Varying a nanobody against a bacterial heavy metal transporter

The surface that this nanobody covered on its target, a bacterial heavy metal transporter, was made of helices and adjoining loops. The helices presented glutamates and small alanines alongside a histidine and an arginine, while one loop offered a lysine followed by a leucine and a valine.

Target sequence: MNKVTLKIEGMSCGHCVKAVTEALKKLVGVTDAEVAIGSATVTFDPGQVTLDRIKAAVEEEGYRVVSAG

Starting nanobody: EVQLVESGGGVVQPGGSLRLSCAASGSISGIRRMYWYRQAAGIERELIATIFRSGDTQEVDSVKGRFTISRDNSENTMYLQMNSLRAEDTGLYYCAAWVRDETDLDDYWGQGTLVTVSS

Folding the sequences together gives this model.
């Protein structure tokens, strides 16, 4: 299991947090997601899901991932 | 306000193929992703395949190379092509949709279609 923290622009409300949380938790290979305004910390199996898929899940909801580490 | 109807389940011998369909209707413009889940007797439903709005897909490792998720947007229908079926694939297969409508997030589920793999 790997853990990554994303910095996310465009999140301004609690509903944004719920949307990102569900988008990440419903990915094959993601076991946990802790999301706050501006950030998400994701626990995942790198054999099942890539960091690019994780970033795309956030961006598909209308936000921008500015860094991952 | 999304309705999902699965079809295509049945009885098949090991090594056989089936194609499942999931027809979506209602307020479908908010669908972000669609999923296939399966449930064997006595086990929780497991997510096995996802298709994203972009057309990208994921399949769990146990079905990669054997199952393919796809979508026909003109028919509002998602498919699961199942090849090289095994006895362990027996179960109830559910279609699901994750919908985002402005401030609301909802999951919608079909009623399931039964797949039995037996010799």
């Amino acid at each position: 299991m790997n853990k990554v923290t994303l910095k996310i622009e465009g999140m301004s409300c609690g509903h944004c947090v719920k949307a990102v949380t569900e988008a990440l938790k419903k990915l094959v290979g993601v076991t946990d997601a802790e999301v706050a305004i501006g950030s998400a910390t994701v626990t995942f199996d790198p054999g099942q899901v890539t960091l690019d898929r994780i970033k795309a899940a956030v961006e598909e909801e209308g936000y921008r991932v500015v860094s991952a580490g | 306000e999304v309705q999902l109807v699965e079809s295509g389940g049945g009885v098949v011998q090991p090594g056989g193929s089936l194609r499942l369909s999931c027809a979506a209707s209602g307020s479908i413009s908010g669908i972000r992703r669609m999923y296939w889940y399966r449930q064997a007797a006595g086990i929780e439903r497991e997510l096995i395949a996802t298709i994203f709005r972009s057309g990208d897909t994921q399949e769990v490792d146990s079905v990669k190379g054997r199952f393919t998720i796809s979508r026909d947007n003109s028919e509002n229908t998602m498919y699961l092509q199942m090849n090289s079926l095994r006895a362990e694939d027996t179960g109830l297969y559910y279609c699901a949709a994750w919908v985002r409508d402005e401030t609301d997030l909802d999951d919608y589920w079909g009623q399931g279609t039964l797949v039995t793999v037996s010799s």

All structures and outcomes here were computed, so experiments might show something different. Numbering runs sequentially along each chain and follows no antibody scheme. Every mutation was in the nanobody, and each trial was built on and compared with the baseline, meaning the best design up to that point.

Trial 1 made E102->S and T103->Y in CDR3, the third binding loop, and the mutant was predicted to roughly match the baseline as a binder. E102 had only grazed target H15, and serine made no lasting contact. Tyrosine lay against H15 as threonine had, though the backbone hydrogen bond was lost, and binder D107 came near the like charge of target E22. These differences seemed to matter little overall, and the starting design remained the baseline.

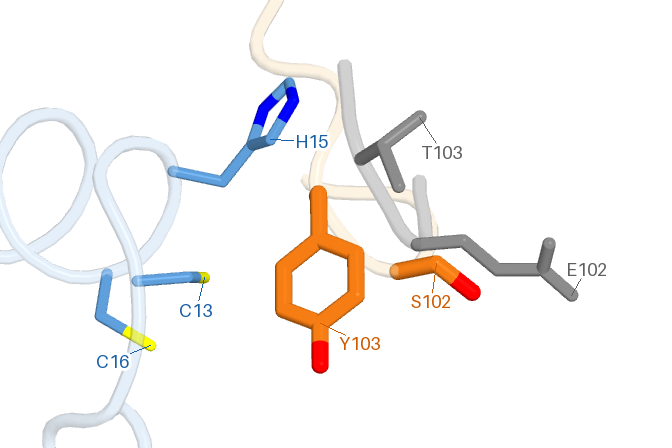
T103->Y and E102->S are shown near target C13, H15 and C16, with old side chains gray, new ones orange and target residues blue. Each close-up shows one of several predicted models, with close polar atoms joined by dashes; a bond that most other predictions lack is treated as absent in the text.

Following R32->L and R100->K in trial 2, the modelled complex was far less stable. Both arginines had formed salt bridges with target E61. R32, in CDR1, also hydrogen-bonded to the backbone of target E60, while R100, in CDR3, bonded to target Y63 and the E61 backbone. The mutant could not be placed reliably. This acidic patch probably suited arginine's broad, charged tip, but the loss could not be assigned to either mutation.

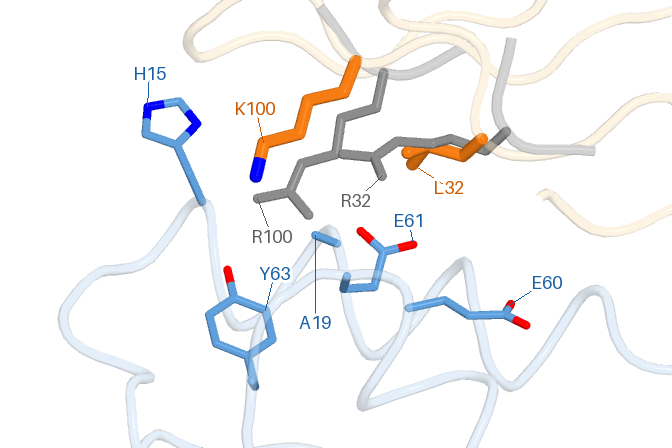
R32->L and R100->K are shown with target A19, E60, E61 and Y63.

Given W98->I and L105->K in trial 3, binding was expected to be greatly diminished. In CDR3, W98 had hydrogen-bonded to target E22 and rested against E22, A23, K26 and E61, while L105 covered target K18, A19 and E22. No dependable arrangement emerged for the mutant. Removing the large ring, putting a positive charge near target K18, or both could have been responsible.

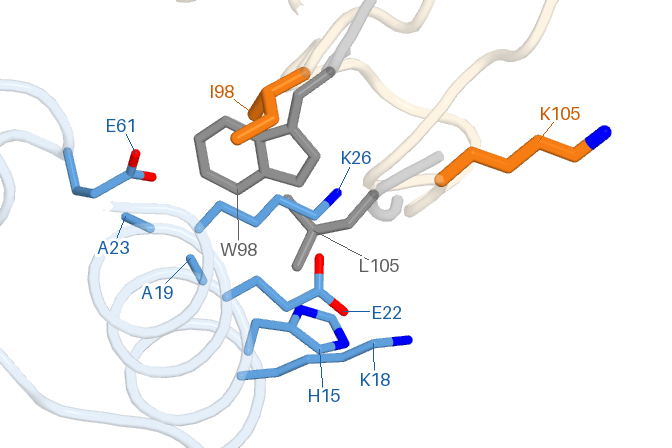
W98->I and L105->K are shown with target K18, A19, E22, A23, K26 and E61.

The Y35->F mutant of trial 4 looked like an improvement in predicted binding. This CDR1 ring leaned on target K26 both before and after, so the contacts did not explain the gain. Possibly the tyrosine hydroxyl had been shielded from water without finding a good partner. F35 was carried forward.

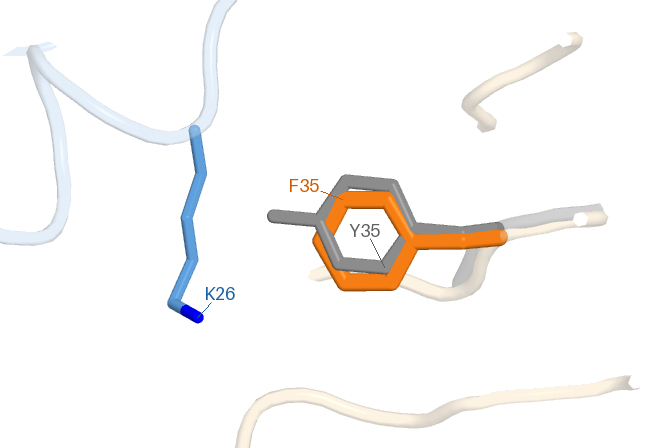
Y35->F is shown beside target K26.

With T50->I and E102->G in trial 5, the baseline was predicted to be outperformed. In CDR2, threonine had scarcely reached target V28, whereas isoleucine settled against both L27 and V28. Binder R33 also gained a hydrogen bond to the backbone of target K26. Glycine at 102 gave up only a marginal touch on target H15. Better hydrophobic contact was a plausible explanation, although neither mutation was tested alone. Both entered the baseline.

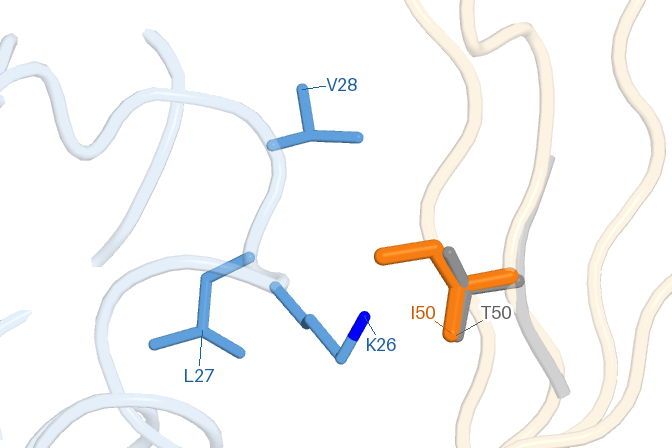
T50->I is shown with target K26, L27 and V28.

After T103->D and L105->Y in trial 6, the computed complex was more stable. Aspartate sat against target H15 as threonine had. Tyrosine kept leucine's contact with target A19 but left K18 and E22 for E61, which it touched and hydrogen-bonded. Meanwhile, binder R100 lost its salt bridge to target E61 and its hydrogen bond to Y63. The exchange was apparently worthwhile, and both mutations were kept, their separate effects unknown.

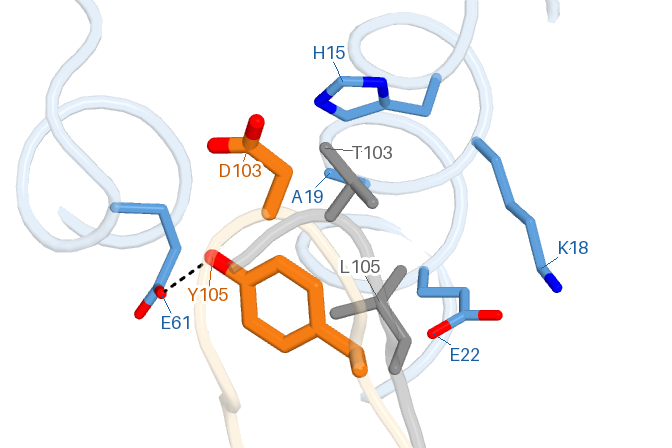
L105->Y and T103->D are shown with target H15, K18, A19, E22 and E61.

Given R32->K and D103->Y in trial 7, much weaker binding was expected. Lysine kept the positive charge but lost arginine's bonds to target E60 and E61, merely brushing E59, E60 and G62. Y103 had no steady hold on target H15, and the nanobody shifted on the target. Charge alone may have been insufficient at 32, although the paired mutation left that uncertain.

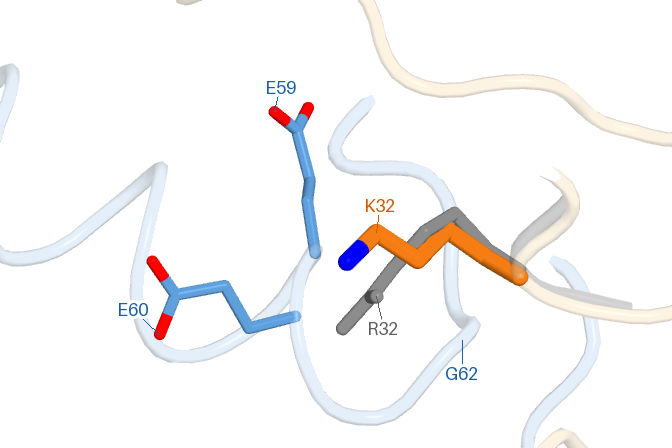
R32->K is shown near target E59, E60 and G62, with the old binder laid onto the new pose.

Trial 8 combined R33->E with W98->H, and in the prediction it looked like a long step backward. R33, in CDR1, had donated hydrogen bonds to the backbone of target A23 and K26, which a glutamate side chain cannot normally do. Histidine offered less surface than tryptophan for covering target E22, A23, K26 and E61. Either could explain why the mutant found no convincing position.

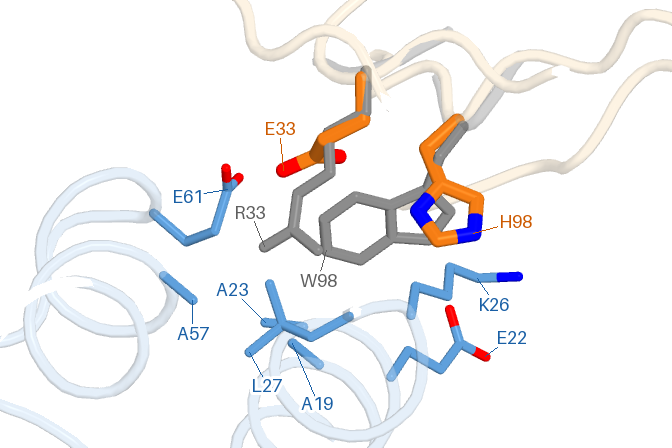
R33->E and W98->H are shown near target E22, A23, K26 and E61, with the variant laid onto the earlier design's pose.

With W98->F and D103->Y in trial 9, the baseline was predicted to remain by far the better binder. Phenylalanine still touched target E22, A23 and K26, but lost the hydrogen bond to E22 and the contact with E61. Position 103 stayed against target H15, and binder R100 regained its salt bridge to E61. The contacts suggested, without isolating it, a need for tryptophan's size and ring NH.

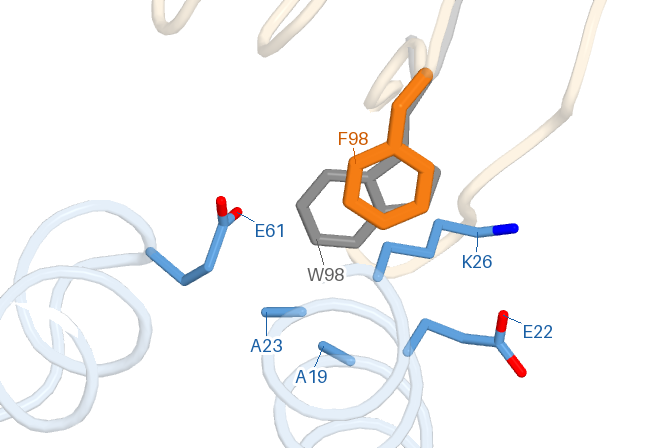
W98->F is shown with target A19, E22, A23, K26 and E61.

Following R32->N in trial 10, the modelled complex was less stable. Asparagine hydrogen-bonded to target E61, but the salt bridge and the bond to the E60 backbone disappeared. This single mutation showed that arginine was preferred here, probably for its combination of reach and charge.

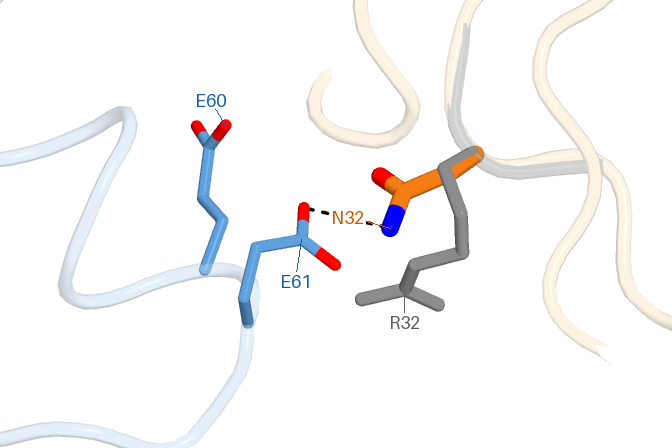
R32->N is shown with target E60 and E61.

Given Q58->Y in trial 11, binding was expected to fall sharply. This CDR2 glutamine had lain against target V28 and hydrogen-bonded to its backbone. With tyrosine, no trustworthy complex was obtained, perhaps because the bulky ring could not reproduce that bond in the space available.

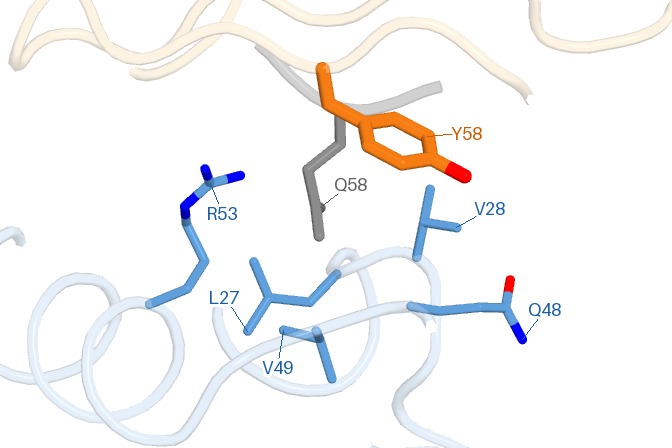
Q58->Y is shown with target L27, V28, Q48, V49 and R53.

The F35->Y and I50->T mutant of trial 12 looked like a large setback in predicted binding. Tyrosine still met target K26, but threonine lost L27 and hardly reached V28, and binder R33 lost its bond to the K26 backbone. This mirrored trials 4 and 5, suggesting that nonpolar side chains suited this target loop and might help seat R33.

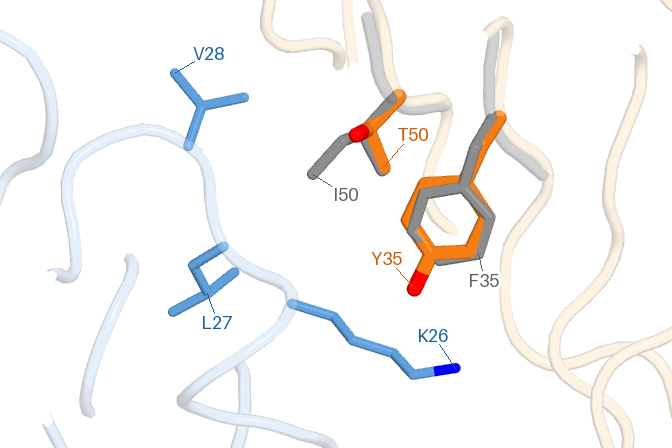
F35->Y and I50->T are shown with target K26, L27 and V28.

With F35->Y and R100->Q in trial 13, the baseline was again predicted to be much the stronger binder. The ring at 35 kept its contact with target K26, while glutamine lost arginine's hydrogen bond to the target E61 backbone and found no steady replacement. Since trial 4 had already favored phenylalanine, the share of the loss due to position 100 was unclear.

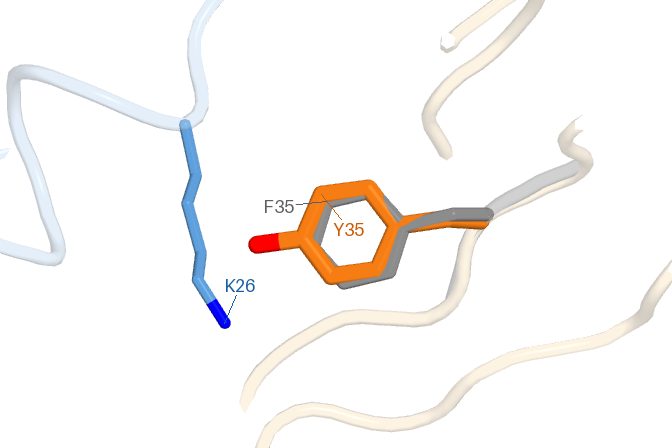
F35->Y is shown beside target K26.

After D56->R in trial 14, the computed complex was far less stable. This CDR2 aspartate had formed a salt bridge with target R53, and the mutant had no reliable placement. Reversing the charge most likely turned an attraction into a repulsion.

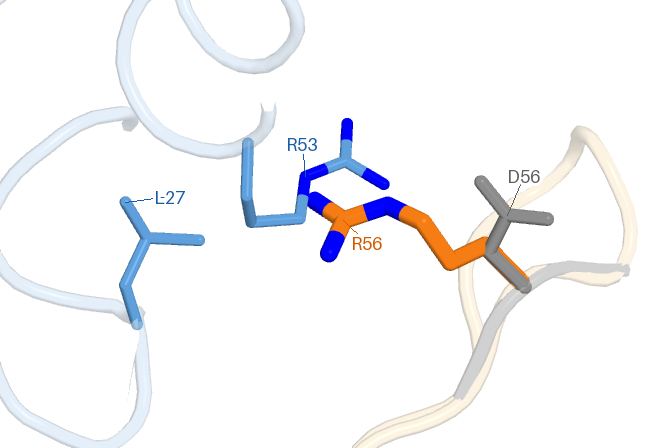
D56->R is shown near target L27 and R53, with the variant laid onto the earlier design's pose.

Given I50->M and D103->Y in trial 15, binding was expected to be greatly reduced. Methionine touched target L27 and V28 as isoleucine had and also reached K26, while position 103 remained against target H15. The contacts therefore did not explain the loss. One possibility was that flexible methionine fitted less snugly than branched isoleucine.

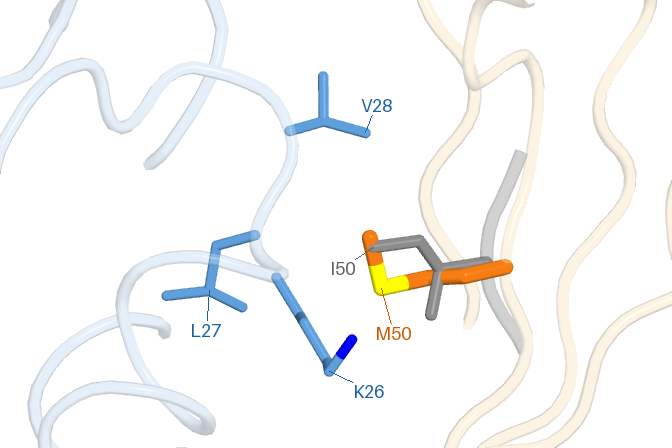
I50->M is shown with target K26, L27 and V28.

The R33->M mutant of trial 16 looked like a major step backward in the prediction. Arginine had rested on target A23 and bonded to the backbone of A23 and K26, whereas the mutant could not be positioned with confidence. Methionine is also long but lacks charge and hydrogen-bond donors, so arginine's polar tip was probably what mattered.

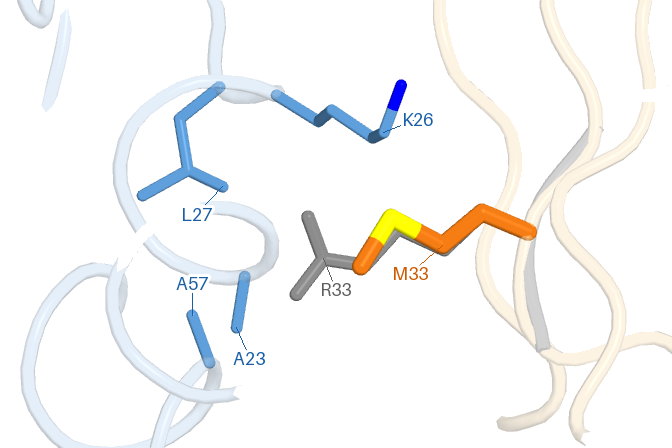
R33->M is shown near target A23, K26, L27 and A57, with the variant laid onto the earlier design's pose.

With D103->Y alone in trial 17, the baseline was predicted to be roughly matched, and D103 was retained. Both side chains lay against target H15. This tolerance suggested that the large losses in trials 7, 9 and 15 came mainly from R32->K, W98->F and I50->M, although paired mutations need not act independently.

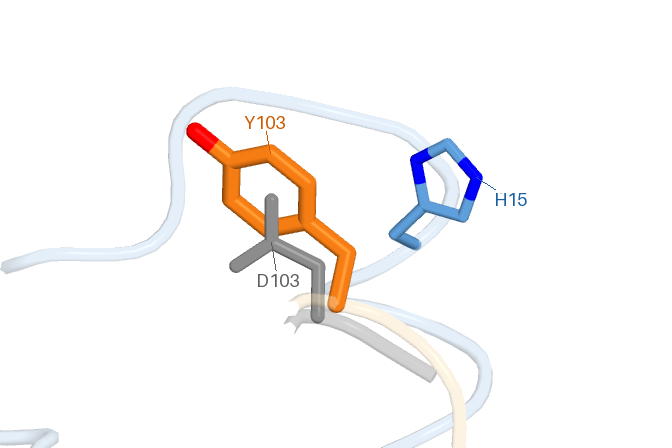
D103->Y is shown beside target H15.

The best design overall was the one from trial 6, carrying Y35->F, T50->I, E102->G, T103->D and L105->Y. It was predicted to bind far better than the start, and its interface was modelled with confidence.

Final nanobody: EVQLVESGGGVVQPGGSLRLSCAASGSISGIRRMFWYRQAAGIERELIAIIFRSGDTQEVDSVKGRFTISRDNSENTMYLQMNSLRAEDTGLYYCAAWVRDGDDYDDYWGQGTLVTVSS

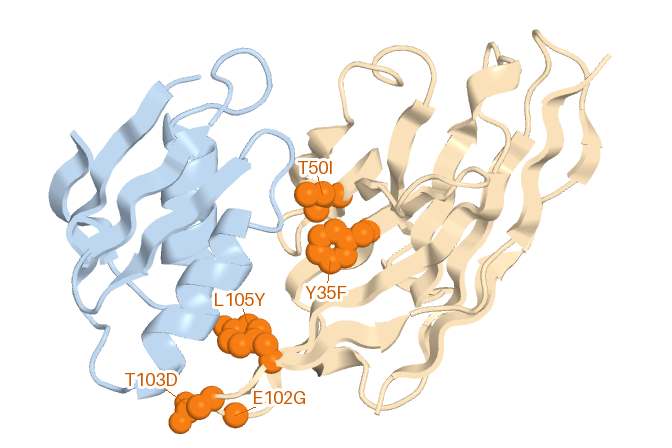
The whole final complex is shown with the target pale blue, the binder pale orange and the side chains that differ from the start as orange spheres.

Across the target's helices, the predictions favored a binder with tryptophan at 98, covering target E22 and A23 and hydrogen-bonding to E22. They favored arginine at binder position 32 for target E60 and E61, arginine at 33 for the backbone of target A23 and K26, and aspartate at 56 opposite target R53. Binder R100 and Y105 also engaged target E61, though their support came only from paired mutations. Along the target loop from K26 to V28, the preferred binder residues were nonpolar F35 and I50, with Q58 bonding to the backbone. Binder L47, F52, V60 and D107 also met this loop but were never varied.

The predictions argued against reversing the binder's charge at 56, replacing arginine at 32 or 33, shrinking the ring at 98, and placing tyrosine at 35 or 58. Even mild-looking swaps, such as lysine at 32 or methionine at 50, appeared costly. Binder positions 102 and 103, near target H15, seemed to leave the most freedom.